Nanobody mutations against an enzyme related to lactoylglutathione lyase

The target was an enzyme related to lactoylglutathione lyase, or one domain of it: MTTTSITVQSIFASAAVSNFDEALIWYEKLMGRPADSKPIPGMAQWRNMSGAGLQVWKDDERAGNGIITIVVPELEVELERLSRQGLQLANKIEGDFGRVAQIFDCEGNRINLAEPPKRSANS

The starting nanobody, numbered sequentially, was: EVQLVESGGGLVQPGRSLTLSCAASGFIIFINAVGWYRQAPGKQRELVAAIAYRLIVYADSVKGRFTISRDNAKNSIYLQMNSLRPEDTALYYCAAIDLVGEANYWGQGTQVTVSS

Backbone model:
Amino acid sequence: MTTTSITVQSIFASAAVSNFDEALIWYEKLMGRPADSKPIPGMAQWRNMSGAGLQVWKDDERAGNGIITIVVPELEVELERLSRQGLQLANKIEGDFGRVAQIFDCEGNRINLAEPPKRSANS
Amino acid sequence: EVQLVESGGGLVQPGRSLTLSCAASGFIIFINAVGWYRQAPGKQRELVAAIAYRLIVYADSVKGRFTISRDNAKNSIYLQMNSLRPEDTALYYCAAIDLVGEANYWGQGTQVTVSS
């Protein structure tokens, strides 16, 4: 076997927060379900999302500096769900690149919900 | 195969100190959650101390007396237990949680007994 690039099995994105309990409530609304595990106090994660995962960590020094992009097939479906959960959209941008909604957690971490311009259903 | 091997337990008088060690093989401690749990007879197993990346946590009952640390070169973690009390008497387990997978790993435990 010859490899010229990294062989990736999964990637985890991480958001750092200072108020973990409040953040956990927010991220469970964002994800629409409880965290899949909370291995130790101050850490929670969602796993097995198309080879990716999302972690939330209590880390006062890095709190609020995260940028995470979550690619979804239908942005409006997610925005309607999040509206019912009480999460407020900060910005929505559309163009040739697709559609993006920006949401900030209570710490200032930026979550981009992105819908690409093409869907595999017509391929 | 994952192995966690504890050592350092024993019988000590109140107010004394012990250091517990846990050597890990088949598992990289730096990218996962690792720590110490304890179980006294008739009680549920409880977290004592854990470390994952920059996050270090302690049970309230041991805060200020116990210190968890790790040695990356030896793939090992330690629990320094100072000012030991009779209520610290328990079987102490090294535990590792695979953050990427869903497996938890446990050592066989080392007994700590604090009595006069």

All structures and mutation effects came from computational predictions rather than measurements.

The first round paired L55F in the nanobody's CDR2 loop with G101R in CDR3, which was predicted to be very harmful. L55 had rested against target I40, G42 and W57, while G101 only grazed target R47. The mutant could not be placed reliably, and neither mutation could be blamed individually. The starting design remained the reference, the best so far and the basis for the next round.

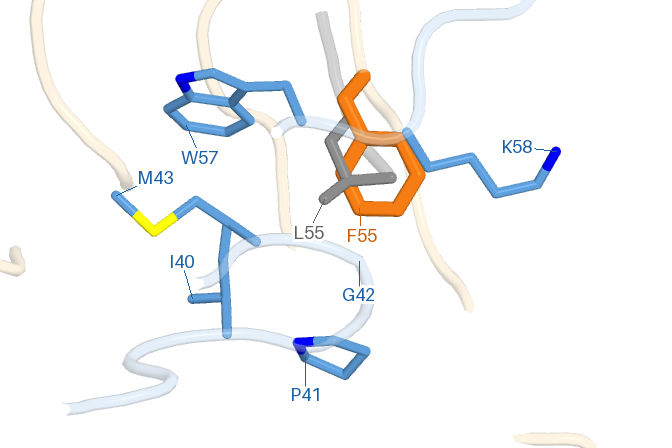
L55F beside target I40, G42 and W57, with the old side chain gray, the new one orange and target residues blue. Here and below, any dashes link polar atoms that lie close in one sampled model; the discussion ignores those that don't recur across predictions.

L55T, made alone, was predicted to be very harmful too. No dependable arrangement of the complex emerged, but a short, polar threonine plausibly could not replace leucine against the hydrophobic side chains of target I40 and W57.

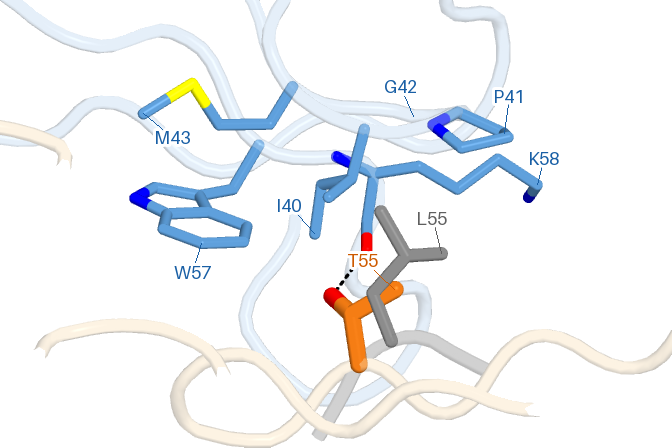
L55T with target I40, G42 and W57.

E102D in CDR3 was predicted to be helpful and entered the reference. Glutamate had formed a salt bridge with target R47. Aspartate, one carbon shorter, lost that bridge but still lay against R47 and gained a hydrogen bond to target S37. The shorter acid may have fitted these loop residues better.

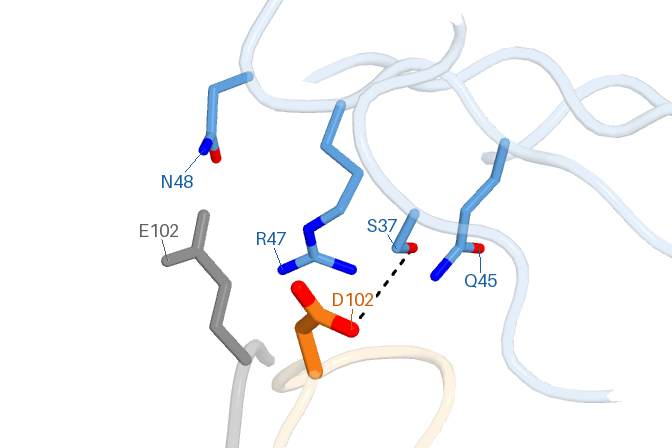
E102D near target S37, Q45 and R47.

The prediction for L99P in CDR3 was that it would be harmful. Leucine had contacted target P39, M43 and W57, with backbone hydrogen bonds to Q45 and R47. Proline merely brushed target F12, Q45 and R47. Its ring constrains the backbone and removes the amide hydrogen, which probably cost more than was recovered by a new salt bridge between binder D102 and target R47.

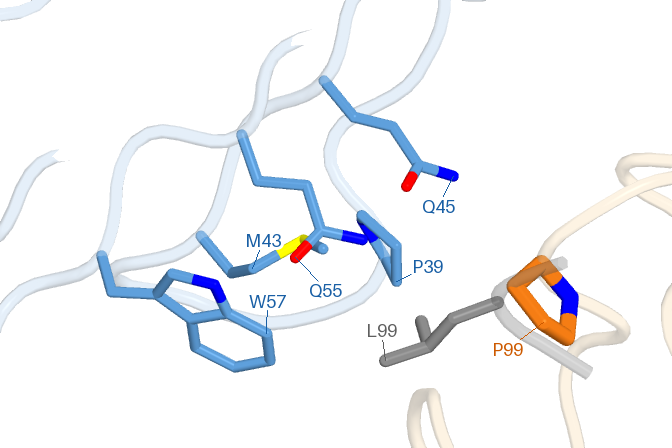
L99P among target P39, M43, Q45 and W57.

Together, I97V and G101S in CDR3 were predicted to be helpful, and both were carried forward. Position 97 still met target P39, and position 101 still skimmed target R47. Elsewhere, binder A52 exchanged target W57 for I40 and M43, and binder Y53 also reached M43. Binder L99 lost W57, and V100 lost its backbone hydrogen bond to R47. The benefit may have come from CDR2 settling differently, but could not be assigned to either mutation.

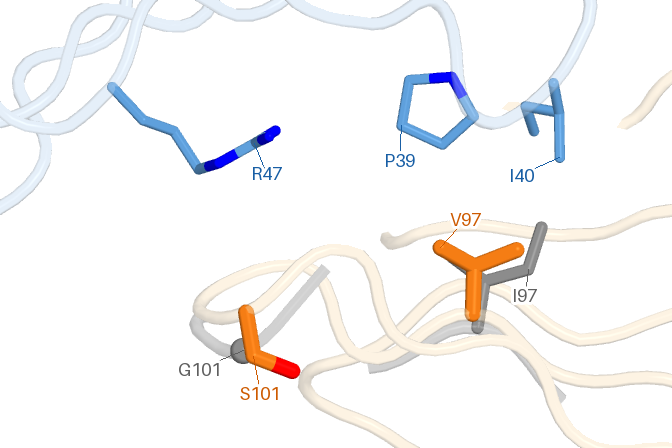
I97V and G101S with target P39, I40 and R47.

The next round combined V97D with L99P and was predicted to be severely harmful. D97 kept target P39 and added a hydrogen bond to S37 and a salt bridge to R47. Proline again gave up target P39, M43 and the backbone bond to Q45. The new polar contacts apparently did not compensate, although the effect of V97D was not isolated.

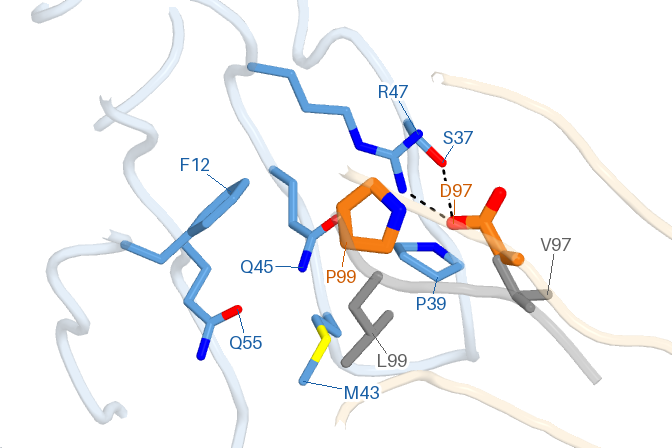
V97D and L99P near target S37, P39, M43, Q45 and R47.

V97L was predicted to be harmful. Leucine touched target P39 just as valine had, but binder A52 and Y53 lost target M43, and Y53 lost its hydrogen bond to target Q55. Extra bulk in CDR3 may have shifted the seating of CDR2.

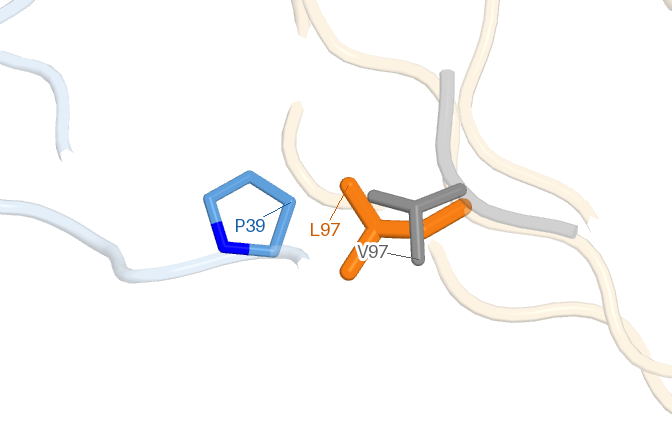
V97L next to target P39.

A harmful effect was also predicted for A52Y in CDR2. Alanine had sat against target I40 and M43, whereas tyrosine met M43 and W57. The neighbouring binder residue Y53 lost both target M43 and Q55, suggesting that the added ring crowded it out.

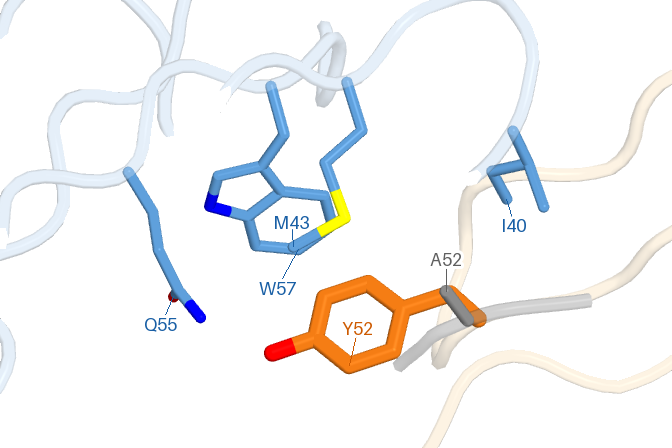
A52Y among target I40, M43, Q55 and W57.

R54K in CDR2 was predicted to be harmful. Arginine had formed salt bridges with target D59 and E61, but lysine retained only E61 and remained near the like-charged target R62. The contacts of binder A52 and Y53 with target M43 also disappeared. Arginine's broad guanidinium group probably spanned the two loop acids better than a single amine.

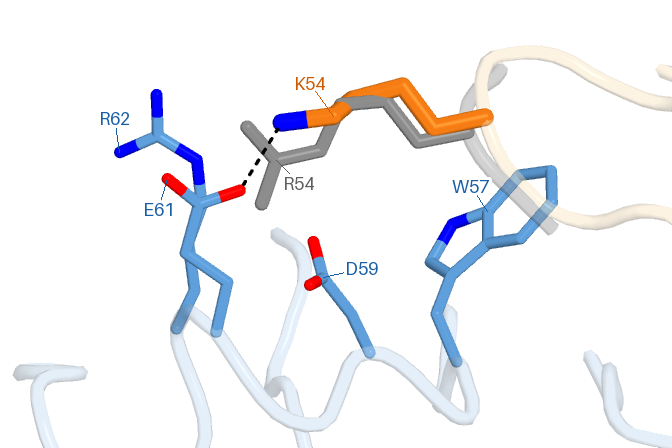
R54K facing target D59, E61 and R62.

With L99Y, the predicted effect was harmful. Tyrosine kept target P39 and M43 and reached W57, but the backbone hydrogen bond moved from target Q45 to R47. CDR2 lost its M43 contacts and its hydrogen bond to target Q55, so the ring seemed to be accommodated at another loop's expense.

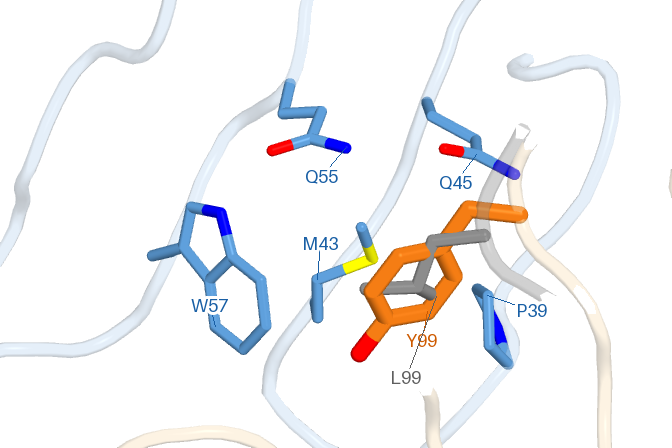
L99Y with target P39, M43, Q45 and W57.

L99V was likewise predicted to be harmful. Valine preserved the contact with target M43 and the backbone bond to Q45, but no longer reached P39. The same CDR2 contacts were lost. Maintaining the backbone bond was apparently insufficient without leucine's reach.

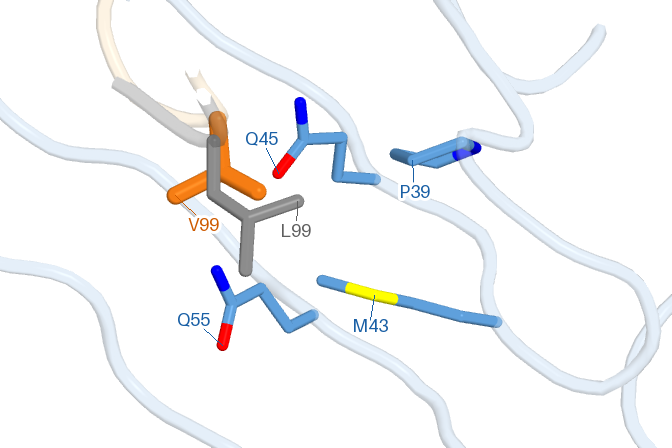
L99V beside target P39, M43 and Q45.

Another round introduced L99I, which was predicted to be harmful. Isoleucine retained target P39 and the Q45 bond but traded M43 for W57, and CDR2 again lost M43 and the Q55 bond. Because the two residues are isomers, the result pointed to shape, with branching next to the backbone seemingly a poorer fit.

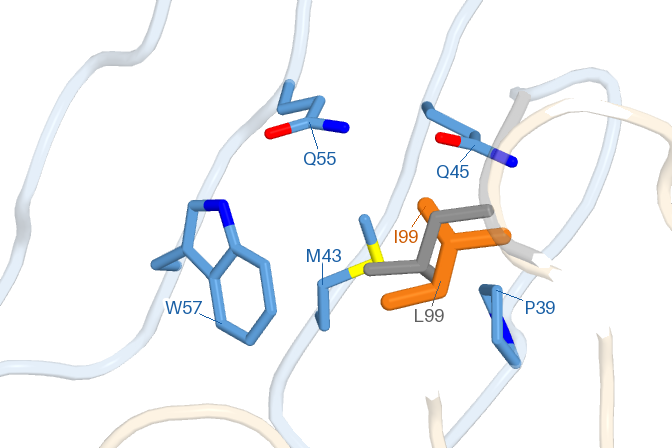
L99I among target P39, M43, Q45 and W57.

L99D was predicted to be highly harmful. The complex was too uncertain for its contacts to be read. A likely cause was putting a short, charged side chain, costly to strip of water, where leucine had covered the nonpolar target residues P39 and M43.

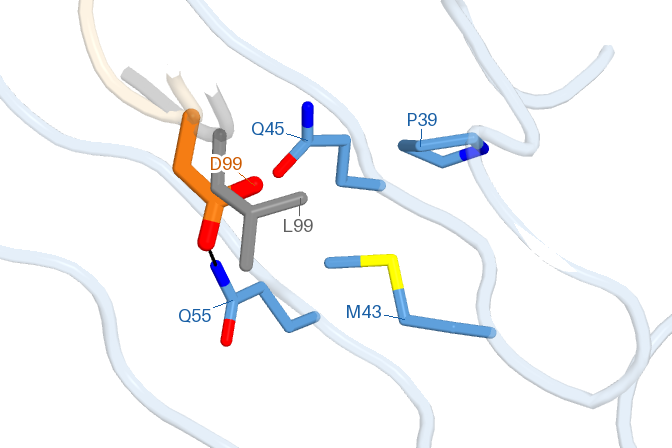
L99D near target P39, M43 and Q45.

For R54H, the prediction was a harmful change. Histidine lay against target W57 and D59 and hydrogen-bonded to D59 and R62, but both of arginine's salt bridges were gone. As with lysine, incomplete pairing with the two acids offered a plausible explanation, since histidine is mostly neutral.

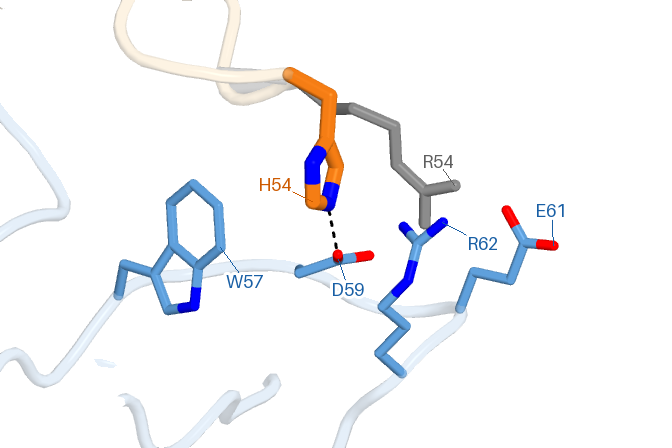
R54H with target W57, D59, E61 and R62.

L55V was predicted to be very harmful. Of leucine's target partners I40, G42 and W57, valine kept only W57, and nearby CDR2 residues lost target M43 and the Q55 hydrogen bond. Nonpolar valine thus fared badly, as had the similarly shaped threonine, suggesting that hydrophobicity could not substitute for length and fit.

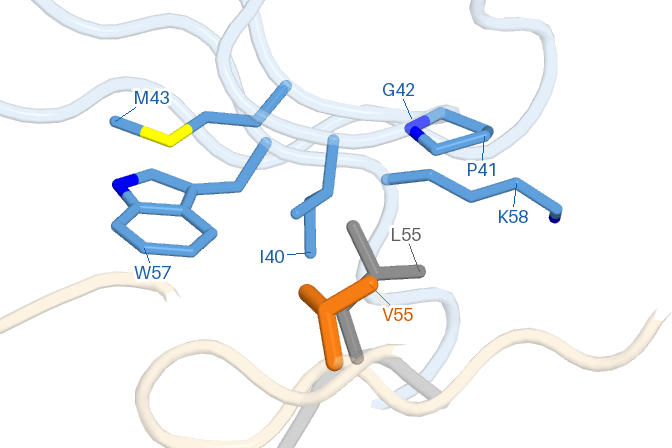
L55V beside target I40, G42 and W57.

V100E in CDR3 was predicted to be helpful and joined the reference. Valine had made only glancing contact with target S10, F12 and R47. Glutamate lay along target Q9 and S10, hydrogen-bonded to both, and made a backbone hydrogen bond to R47. A longer, polar side chain appeared to suit this polar loop, which valine had left largely unused.

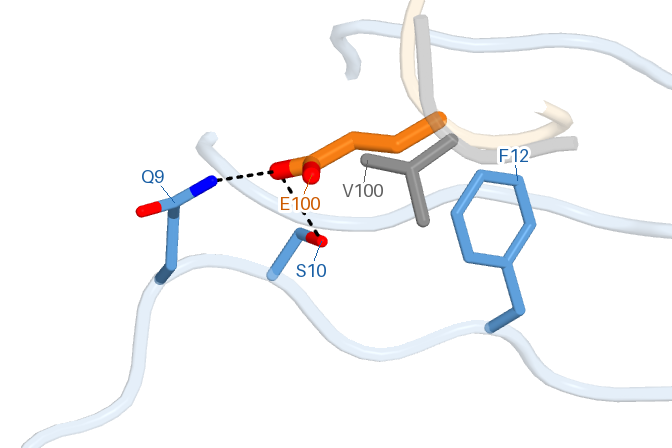
V100E near target Q9, S10 and F12.

The best design overall carried I97V, V100E, G101S and E102D. It was predicted to be far better than the start, with moderate confidence in its modelled interface. Its sequence was: EVQLVESGGGLVQPGRSLTLSCAASGFIIFINAVGWYRQAPGKQRELVAAIAYRLIVYADSVKGRFTISRDNAKNSIYLQMNSLRPEDTALYYCAAVDLESDANYWGQGTQVTVSS

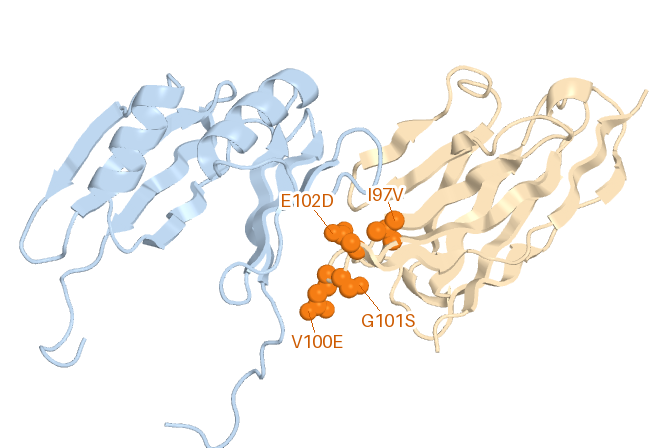
The final complex, with the target pale blue, the nanobody pale orange and side chains that differ from the start as orange spheres.

Against this target, the predictions favored a closely fitted hydrophobic centre, with binder L55 on target I40, G42 and W57, and binder L99 on target P39 and M43 while bonding to Q45 through its backbone. Leucine outranked every replacement tried at both positions. Compact residues were preferred at binder positions 52 and 97, perhaps because they let Y53 engage target M43 and Q55, although V97 was adopted together with S101.

Around that centre, the predictions favored polar side chains of suitable reach: arginine at 54 for target D59 and E61, glutamate at 100 for target Q9 and S10, and aspartate at 102 for target S37, Q45 and R47. They disfavored added bulk at 52 or 97, lysine or histidine at 54, and proline at 99, and especially short side chains at 55 or aspartate at 99.